Side-chain substitutions in a minibinder against glutathione transferase lambda 2

The target is glutathione transferase lambda 2 from flowering plants, possibly a single domain of it. Every structure and binding effect described here is a computed prediction; none has been measured.

Target sequence: MQDPDKRQFAEELLSYTDSFNKGVITSFKADGMNDAGAAFDYIEMALSKFDDGPFFLGQFSLVDIAYAPFIERFQPFLLDVKKYDIKAGRPKLATWIEEMNKNEAYKQTSLDPEEYIATYKKRFLAQL

Starting binder: MDEELREFFEREMRRAALQKRALFQVLAREQGFEDEERREREEEELRMLERKYAKFFEDLFEAA

This is the structural model for those sequences.
Amino acid sequence: MQDPDKRQFAEELLSYTDSFNKGVITSFKADGMNDAGAAFDYIEMALSKFDDGPFFLGQFSLVDIAYAPFIERFQPFLLDVKKYDIKAGRPKLATWIEEMNKNEAYKQTSLDPEEYIATYKKRFLAQL
Amino acid sequence: MDEELREFFEREMRRAALQKRALFQVLAREQGFEDEERREREEEELRMLERKYAKFFEDLFEAA
């Protein structure tokens, strides 16, 4: 990657992954969705940074690979358990999810949403 | 520590590693990682991703 602005932003997004995940996980057991909402709002704005494609840096990059497994697991759980649609009001995130699902290699490793819901719900809600 | 819960997160961590590998192979093909300096950077990037995935699953395990 040769673009200095994209390189700097990639470093910011990769550094943010821990805060992103913690914010969303905190909301699993909270009464509200403030922490998760803030986290998804941040990446919605991040997806607006460059206009040369639908991915975090415009074109497909390491940043997309970093976030994809997290978002794949969060989306179905939050929708089913918290009735929280992460795509609502977030058109860039919705497009990003659609574009990631066009990646054949990625699709071959993904589970059906129902499997994620059942598995994570059983492990998270039954233990506390 | 619940053994069933630990096995669940271990399976999930292995699946996420497969997802990472599959995606990274696509990226490498698209960008043409051909010189040695870029290959060394590639290895550092993959190790960084592995640490982030491990942290994610540890946080999920502790929250459960």

The 64-residue binder lays two helices against a largely helical site. On the first, Glu12 forms a salt bridge with target Arg73, Gln19 hydrogen-bonds to target Glu72 and Arg73, and Leu23 and Leu27 rest against target Phe60 and Ile65. On the second, Tyr53 and Phe56 meet the surface around target Phe70. Substitutions are always in the binder, and each design is compared with the best so far, called the working design.

1. Gln19→His with Gln31→Ile is predicted to destabilize the complex greatly. Gln19 hydrogen-bonds to target Glu72 and Arg73, whereas Gln31 only grazes target Phe60. A rigid imidazole may be unable to reproduce glutamine's bonds, but the variant cannot be placed reliably enough to tell.

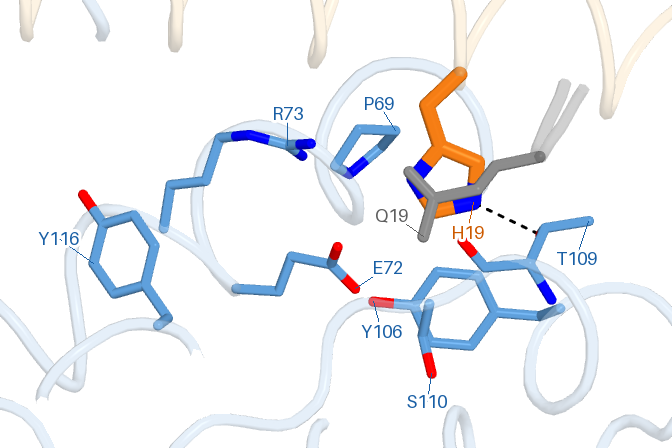
Gln19→His near target Glu72, Arg73 and Tyr106, with the old side chain gray, the new one orange and target residues blue. In every panel, a dashed line is a polar contact in that particular model; the text counts only contacts that most of the models share.

2. With Arg15→Glu and Leu23→Ala, predicted affinity decreases sharply, and no dependable pose emerges. Glutamate should relieve the repulsion between Arg15 and target Arg73. Alanine, however, lacks the reach of Leu23 toward target Phe60, Ile65, Met100 and Tyr106, and lost hydrophobic contact may outweigh any electrostatic gain.

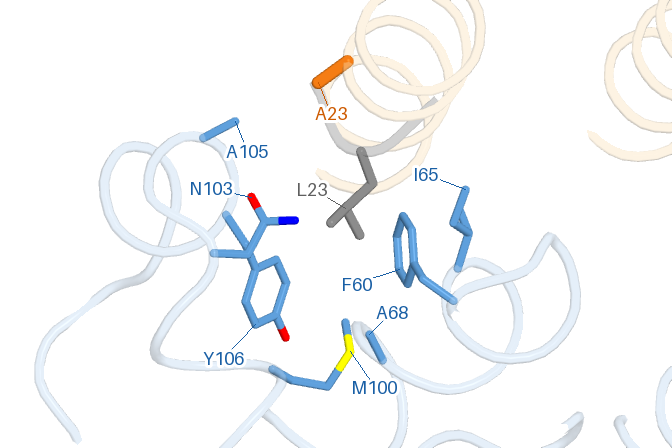
Leu23→Ala, overlaid on the earlier pose, near target Phe60, Ile65, Met100 and Tyr106.

3. The design carrying Leu23→Arg and Leu27→His is far inferior by the score. Both leucines lie against target Phe60 and Ile65. The new binding mode is uncertain, but charged or polar groups would probably shed water there without finding compensating partners.

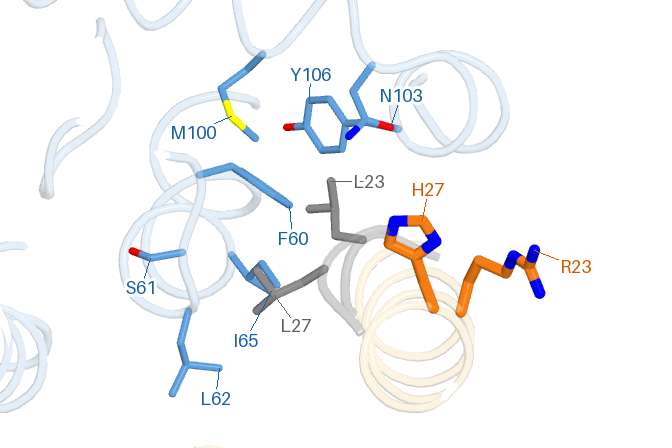
Leu23→Arg and Leu27→His, overlaid on the earlier pose, near target Phe60, Leu62 and Ile65.

4. Gln19→Thr with Phe61→Tyr is predicted to stabilize the complex. Threonine gives up the bonds to target Glu72 and Arg73, stays against target Tyr106, and hydrogen-bonds to both the side chain and backbone of target Thr109. Residue 61 has no lasting target contact in either form, so threonine is the likelier contributor, although it is not tested alone. Both substitutions enter the working design.

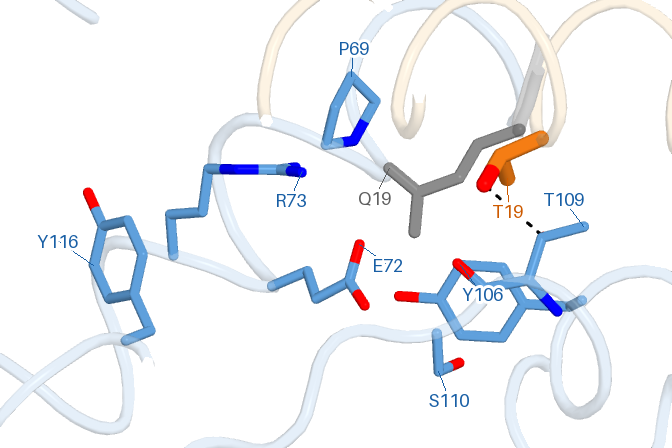
Gln19→Thr among target Glu72, Arg73, Tyr106 and Thr109.

5. Leu60→Ala and Ala63→Tyr together are predicted to be harmful. Leu60 covers target Ile25, Phe28 and Tyr120, while alanine merely brushes target Ile25 and Phe124. Tyr63 leans on target Lys29 in place of a backbone hydrogen bond, apparently too little to repay the lost nonpolar contact.

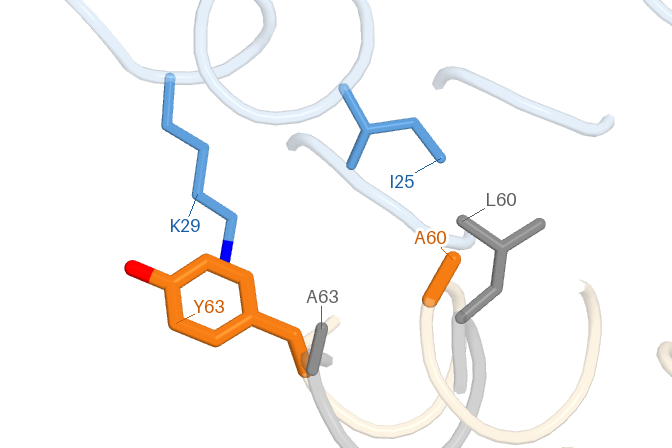
Leu60→Ala and Ala63→Tyr near target Ile25 and Lys29, with the old binder overlaid on the new pose.

6. Predicted affinity decreases steeply with Phe8→Tyr and Phe56→Leu. Tyr8 leaves target Tyr116 and Thr119 to hydrogen-bond with target Lys122. Leu56 keeps target Asn21 and meets Lys22, but loses Phe70, Arg73 and Phe74. That aromatic cluster plausibly needs the broad face of a ring, though the shift at position 8 may also be costly.

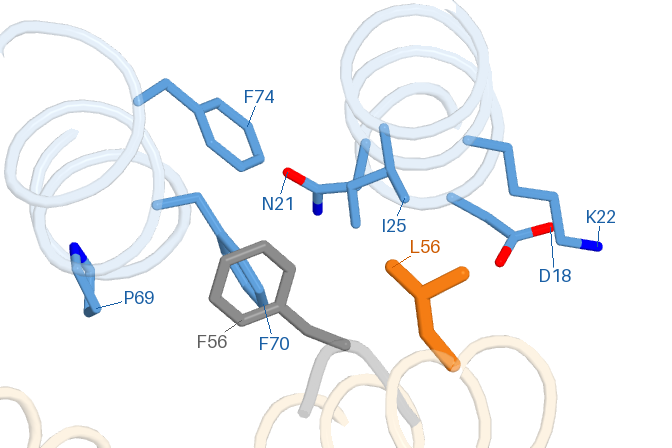
Phe56→Leu near target Asn21, Lys22, Phe70 and Phe74.

7. Phe24→Leu with Leu49→Ile is superior by the score. Residue 24 remains at the fringe of target Leu62 and Ile65. Ile49 retains the contacts with target Leu62 and Ala66 and adds Leu14, suggesting that its branching fits this nonpolar patch more closely. Binder Leu46 also comes to touch target Leu62. The pair is carried forward.

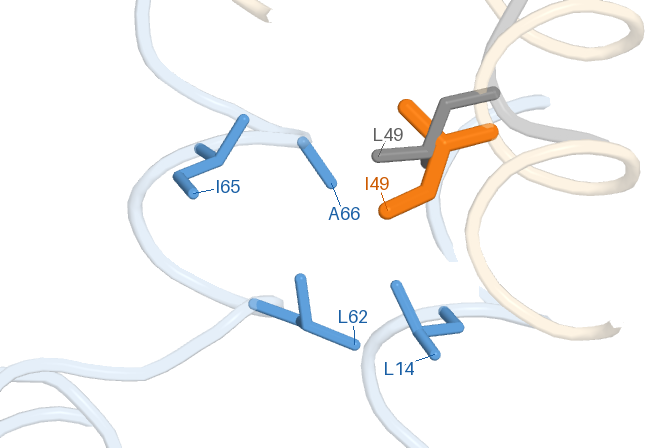
Leu49→Ile beside target Leu14, Leu62 and Ala66.

8. Ala16→Lys and Leu23→Tyr are predicted to be very harmful, leaving the binder's placement unresolved. Ala16 sits against target Pro69, and Leu23 against target Phe60, Ile65 and Tyr106. Both replacements are larger and more polar, so either could crowd the interface.

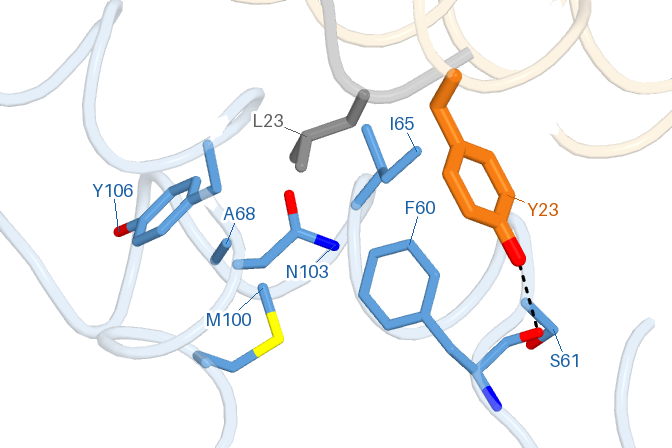
Leu23→Tyr near target Phe60, Ile65 and Tyr106.

9. Combining Phe8→Tyr with Ala64→Tyr is predicted to destabilize the complex severely. Phe8 lies on target Thr119, Tyr120 and Arg123, and the backbone of Ala64 bonds to target Gln127. No trustworthy pose shows what replaces these contacts. Tyr8 also appears in design 6, which casts suspicion on its hydroxyl without isolating it.

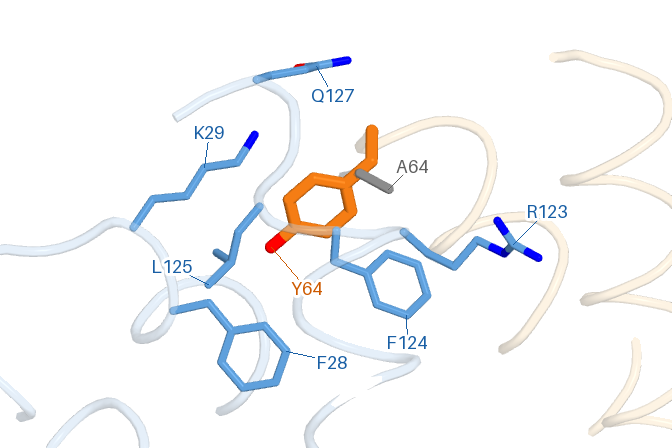
Ala64→Tyr near target Lys29, Phe124 and Gln127.

10. With Glu4→Ser and Leu18→Arg, predicted affinity increases. Residue 4 loses a marginal contact with target Arg123, and residue 18 still only skims target Thr109, so their own contacts do not explain the gain. A new salt bridge from neighboring Glu3 to target Arg123 may contribute. This becomes the working design.

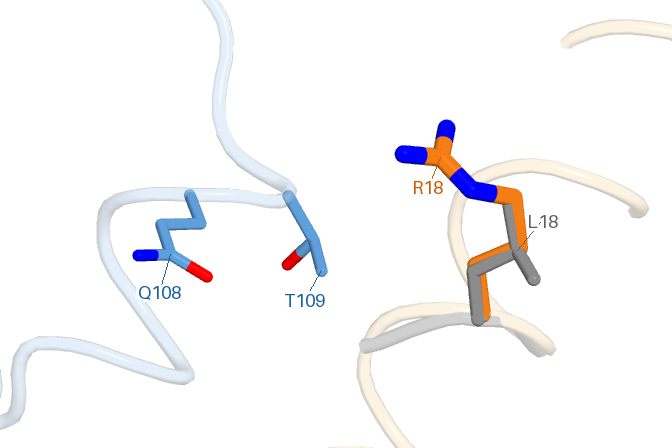
Leu18→Arg beside target Gln108 and Thr109.

11. Glu3→Trp with Thr19→Val proves much inferior by the score. Tryptophan forfeits the salt bridge to target Arg123 and finds no stable partner. Valine, nearly threonine's shape, keeps target Tyr106 but has no hydroxyl for target Thr109. Either lost polar interaction could account for the decline.

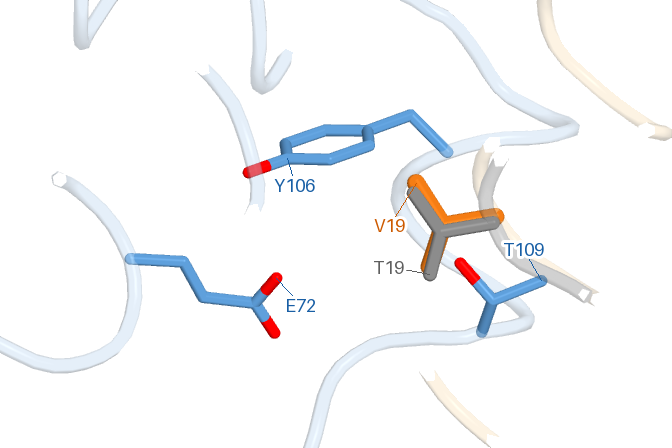
Thr19→Val near target Tyr106 and Thr109.

12. A large decrease in predicted affinity follows Phe57→Met and Ala64→Pro. Phe57 rests on target Arg73, and Ala64 on target Phe124. Methionine removes a ring that could interact with the arginine, and proline restricts the backbone, but the pose is too uncertain to support either explanation.

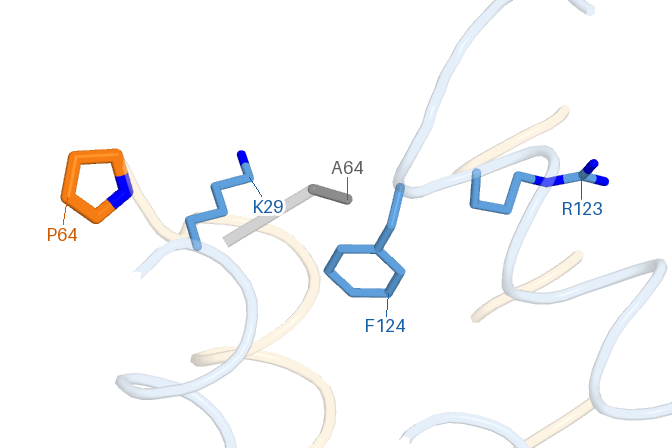
Ala64→Pro, overlaid on the earlier pose, near target Lys29, Arg123 and Phe124.

13. Leu27→Val with Arg41→Glu is predicted to be harmless but brings no clear gain. The shorter valine keeps target Phe60 and loses Ser61, Leu62 and Ile65. Glu41 forms a salt bridge with target Arg7, where Arg41 had no steady partner. The effects may cancel, and the working design is unchanged.

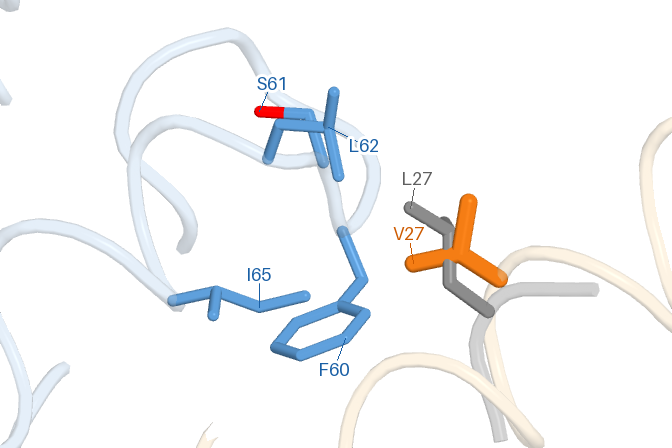
Leu27→Val near target Phe60, Ser61, Leu62 and Ile65.

14. Thr19→Asp and Leu23→Trp are predicted to destabilize the complex markedly, and the model settles on no reliable arrangement. Aspartate would put a charge where threonine meets target Tyr106 and Thr109, while tryptophan may overfill the space by target Phe60 and Ile65. Smaller, larger and charged replacements for Leu23 have all fared badly, though always alongside another substitution.

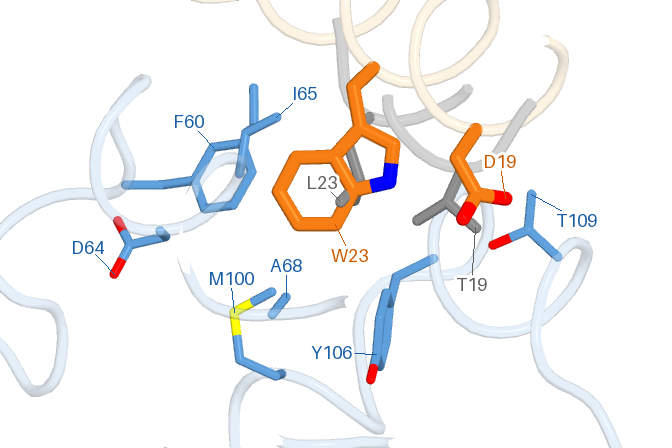
Leu23→Trp and Thr19→Asp near target Phe60, Ile65, Tyr106 and Thr109.

15. Ser4→Glu with Arg15→Asn is inferior by the score. Asn15 keeps the contact with target Leu111 and removes the positive charge near target Arg73, which ought to help. Glu4 makes no lasting contact, however, and the bridge from Glu3 to target Arg123 disappears. This mirrors design 10 and suggests that residue 4 acts indirectly.

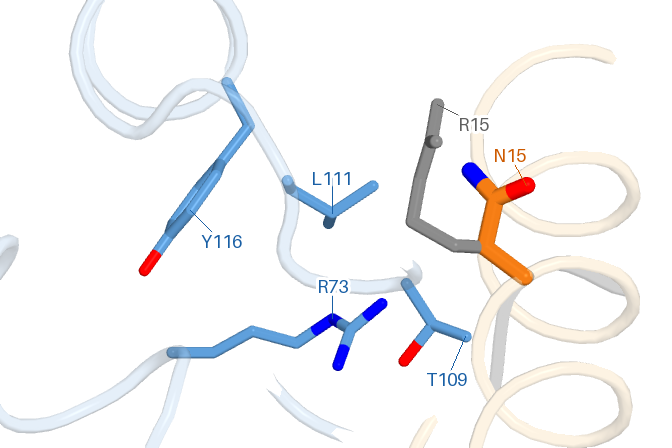
Arg15→Asn near target Arg73 and Leu111.

16. Glu12→Leu with Ala16→Pro is predicted to be highly harmful, and the binder's position becomes doubtful. Leucine can make neither the salt bridge to target Arg73 nor the hydrogen bond to target Tyr120. Proline, replacing an alanine that lightly touches target Pro69 and Arg73, probably also distorts the first helix.

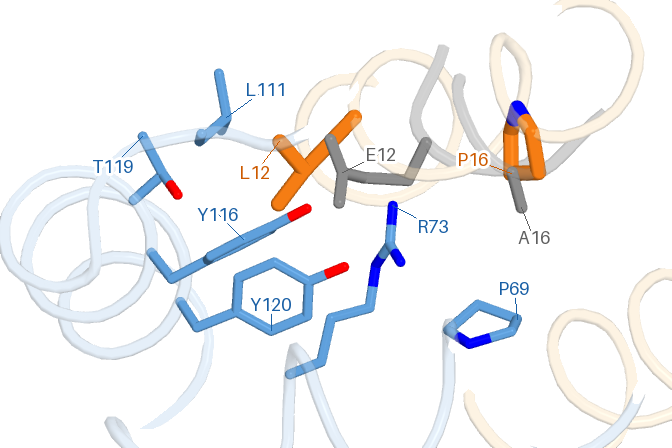
Glu12→Leu and Ala16→Pro, overlaid on the earlier pose, near target Pro69, Arg73 and Tyr120.

Design 10 is the best overall, far superior to the start by the score and with a confidently predicted interface. It carries Glu4→Ser, Leu18→Arg, Gln19→Thr, Phe24→Leu, Leu49→Ile and Phe61→Tyr.

Final binder: MDESLREFFEREMRRAARTKRALLQVLAREQGFEDEERREREEEELRMIERKYAKFFEDLYEAA

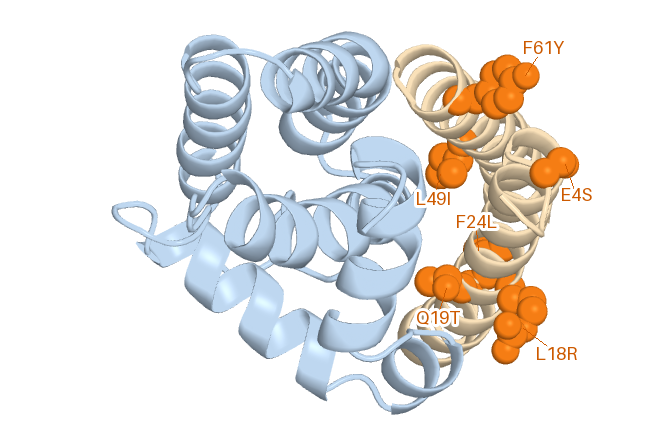
The final complex, with the target pale blue, the binder pale orange and side chains that differ from the start as orange spheres.

Because substitutions come in pairs, preferences at single positions are inferences. The predictions favor medium-sized aliphatic side chains on the target's nonpolar patches: Leu23 against Phe60, Ile65 and Tyr106; Ile49 against Leu14, Leu62 and Ala66; and Leu60 against Ile25 and Phe28. Position 27 tolerates valine, at least alongside Glu41. Phenylalanine is favored at binder positions 8, 56 and 57, facing target Tyr120, the Phe70–Phe74 cluster and Arg73, respectively.

Among polar contacts, the predictions favor a small neutral hydroxyl at position 19 for target Thr109, and acids at positions 12 and 3 for target Arg73 and Arg123. They disfavor resizing Leu23 or making it polar, shrinking Phe56 or Leu60, adding a hydroxyl to Phe8, and replacing Ala16 with a long side chain or proline.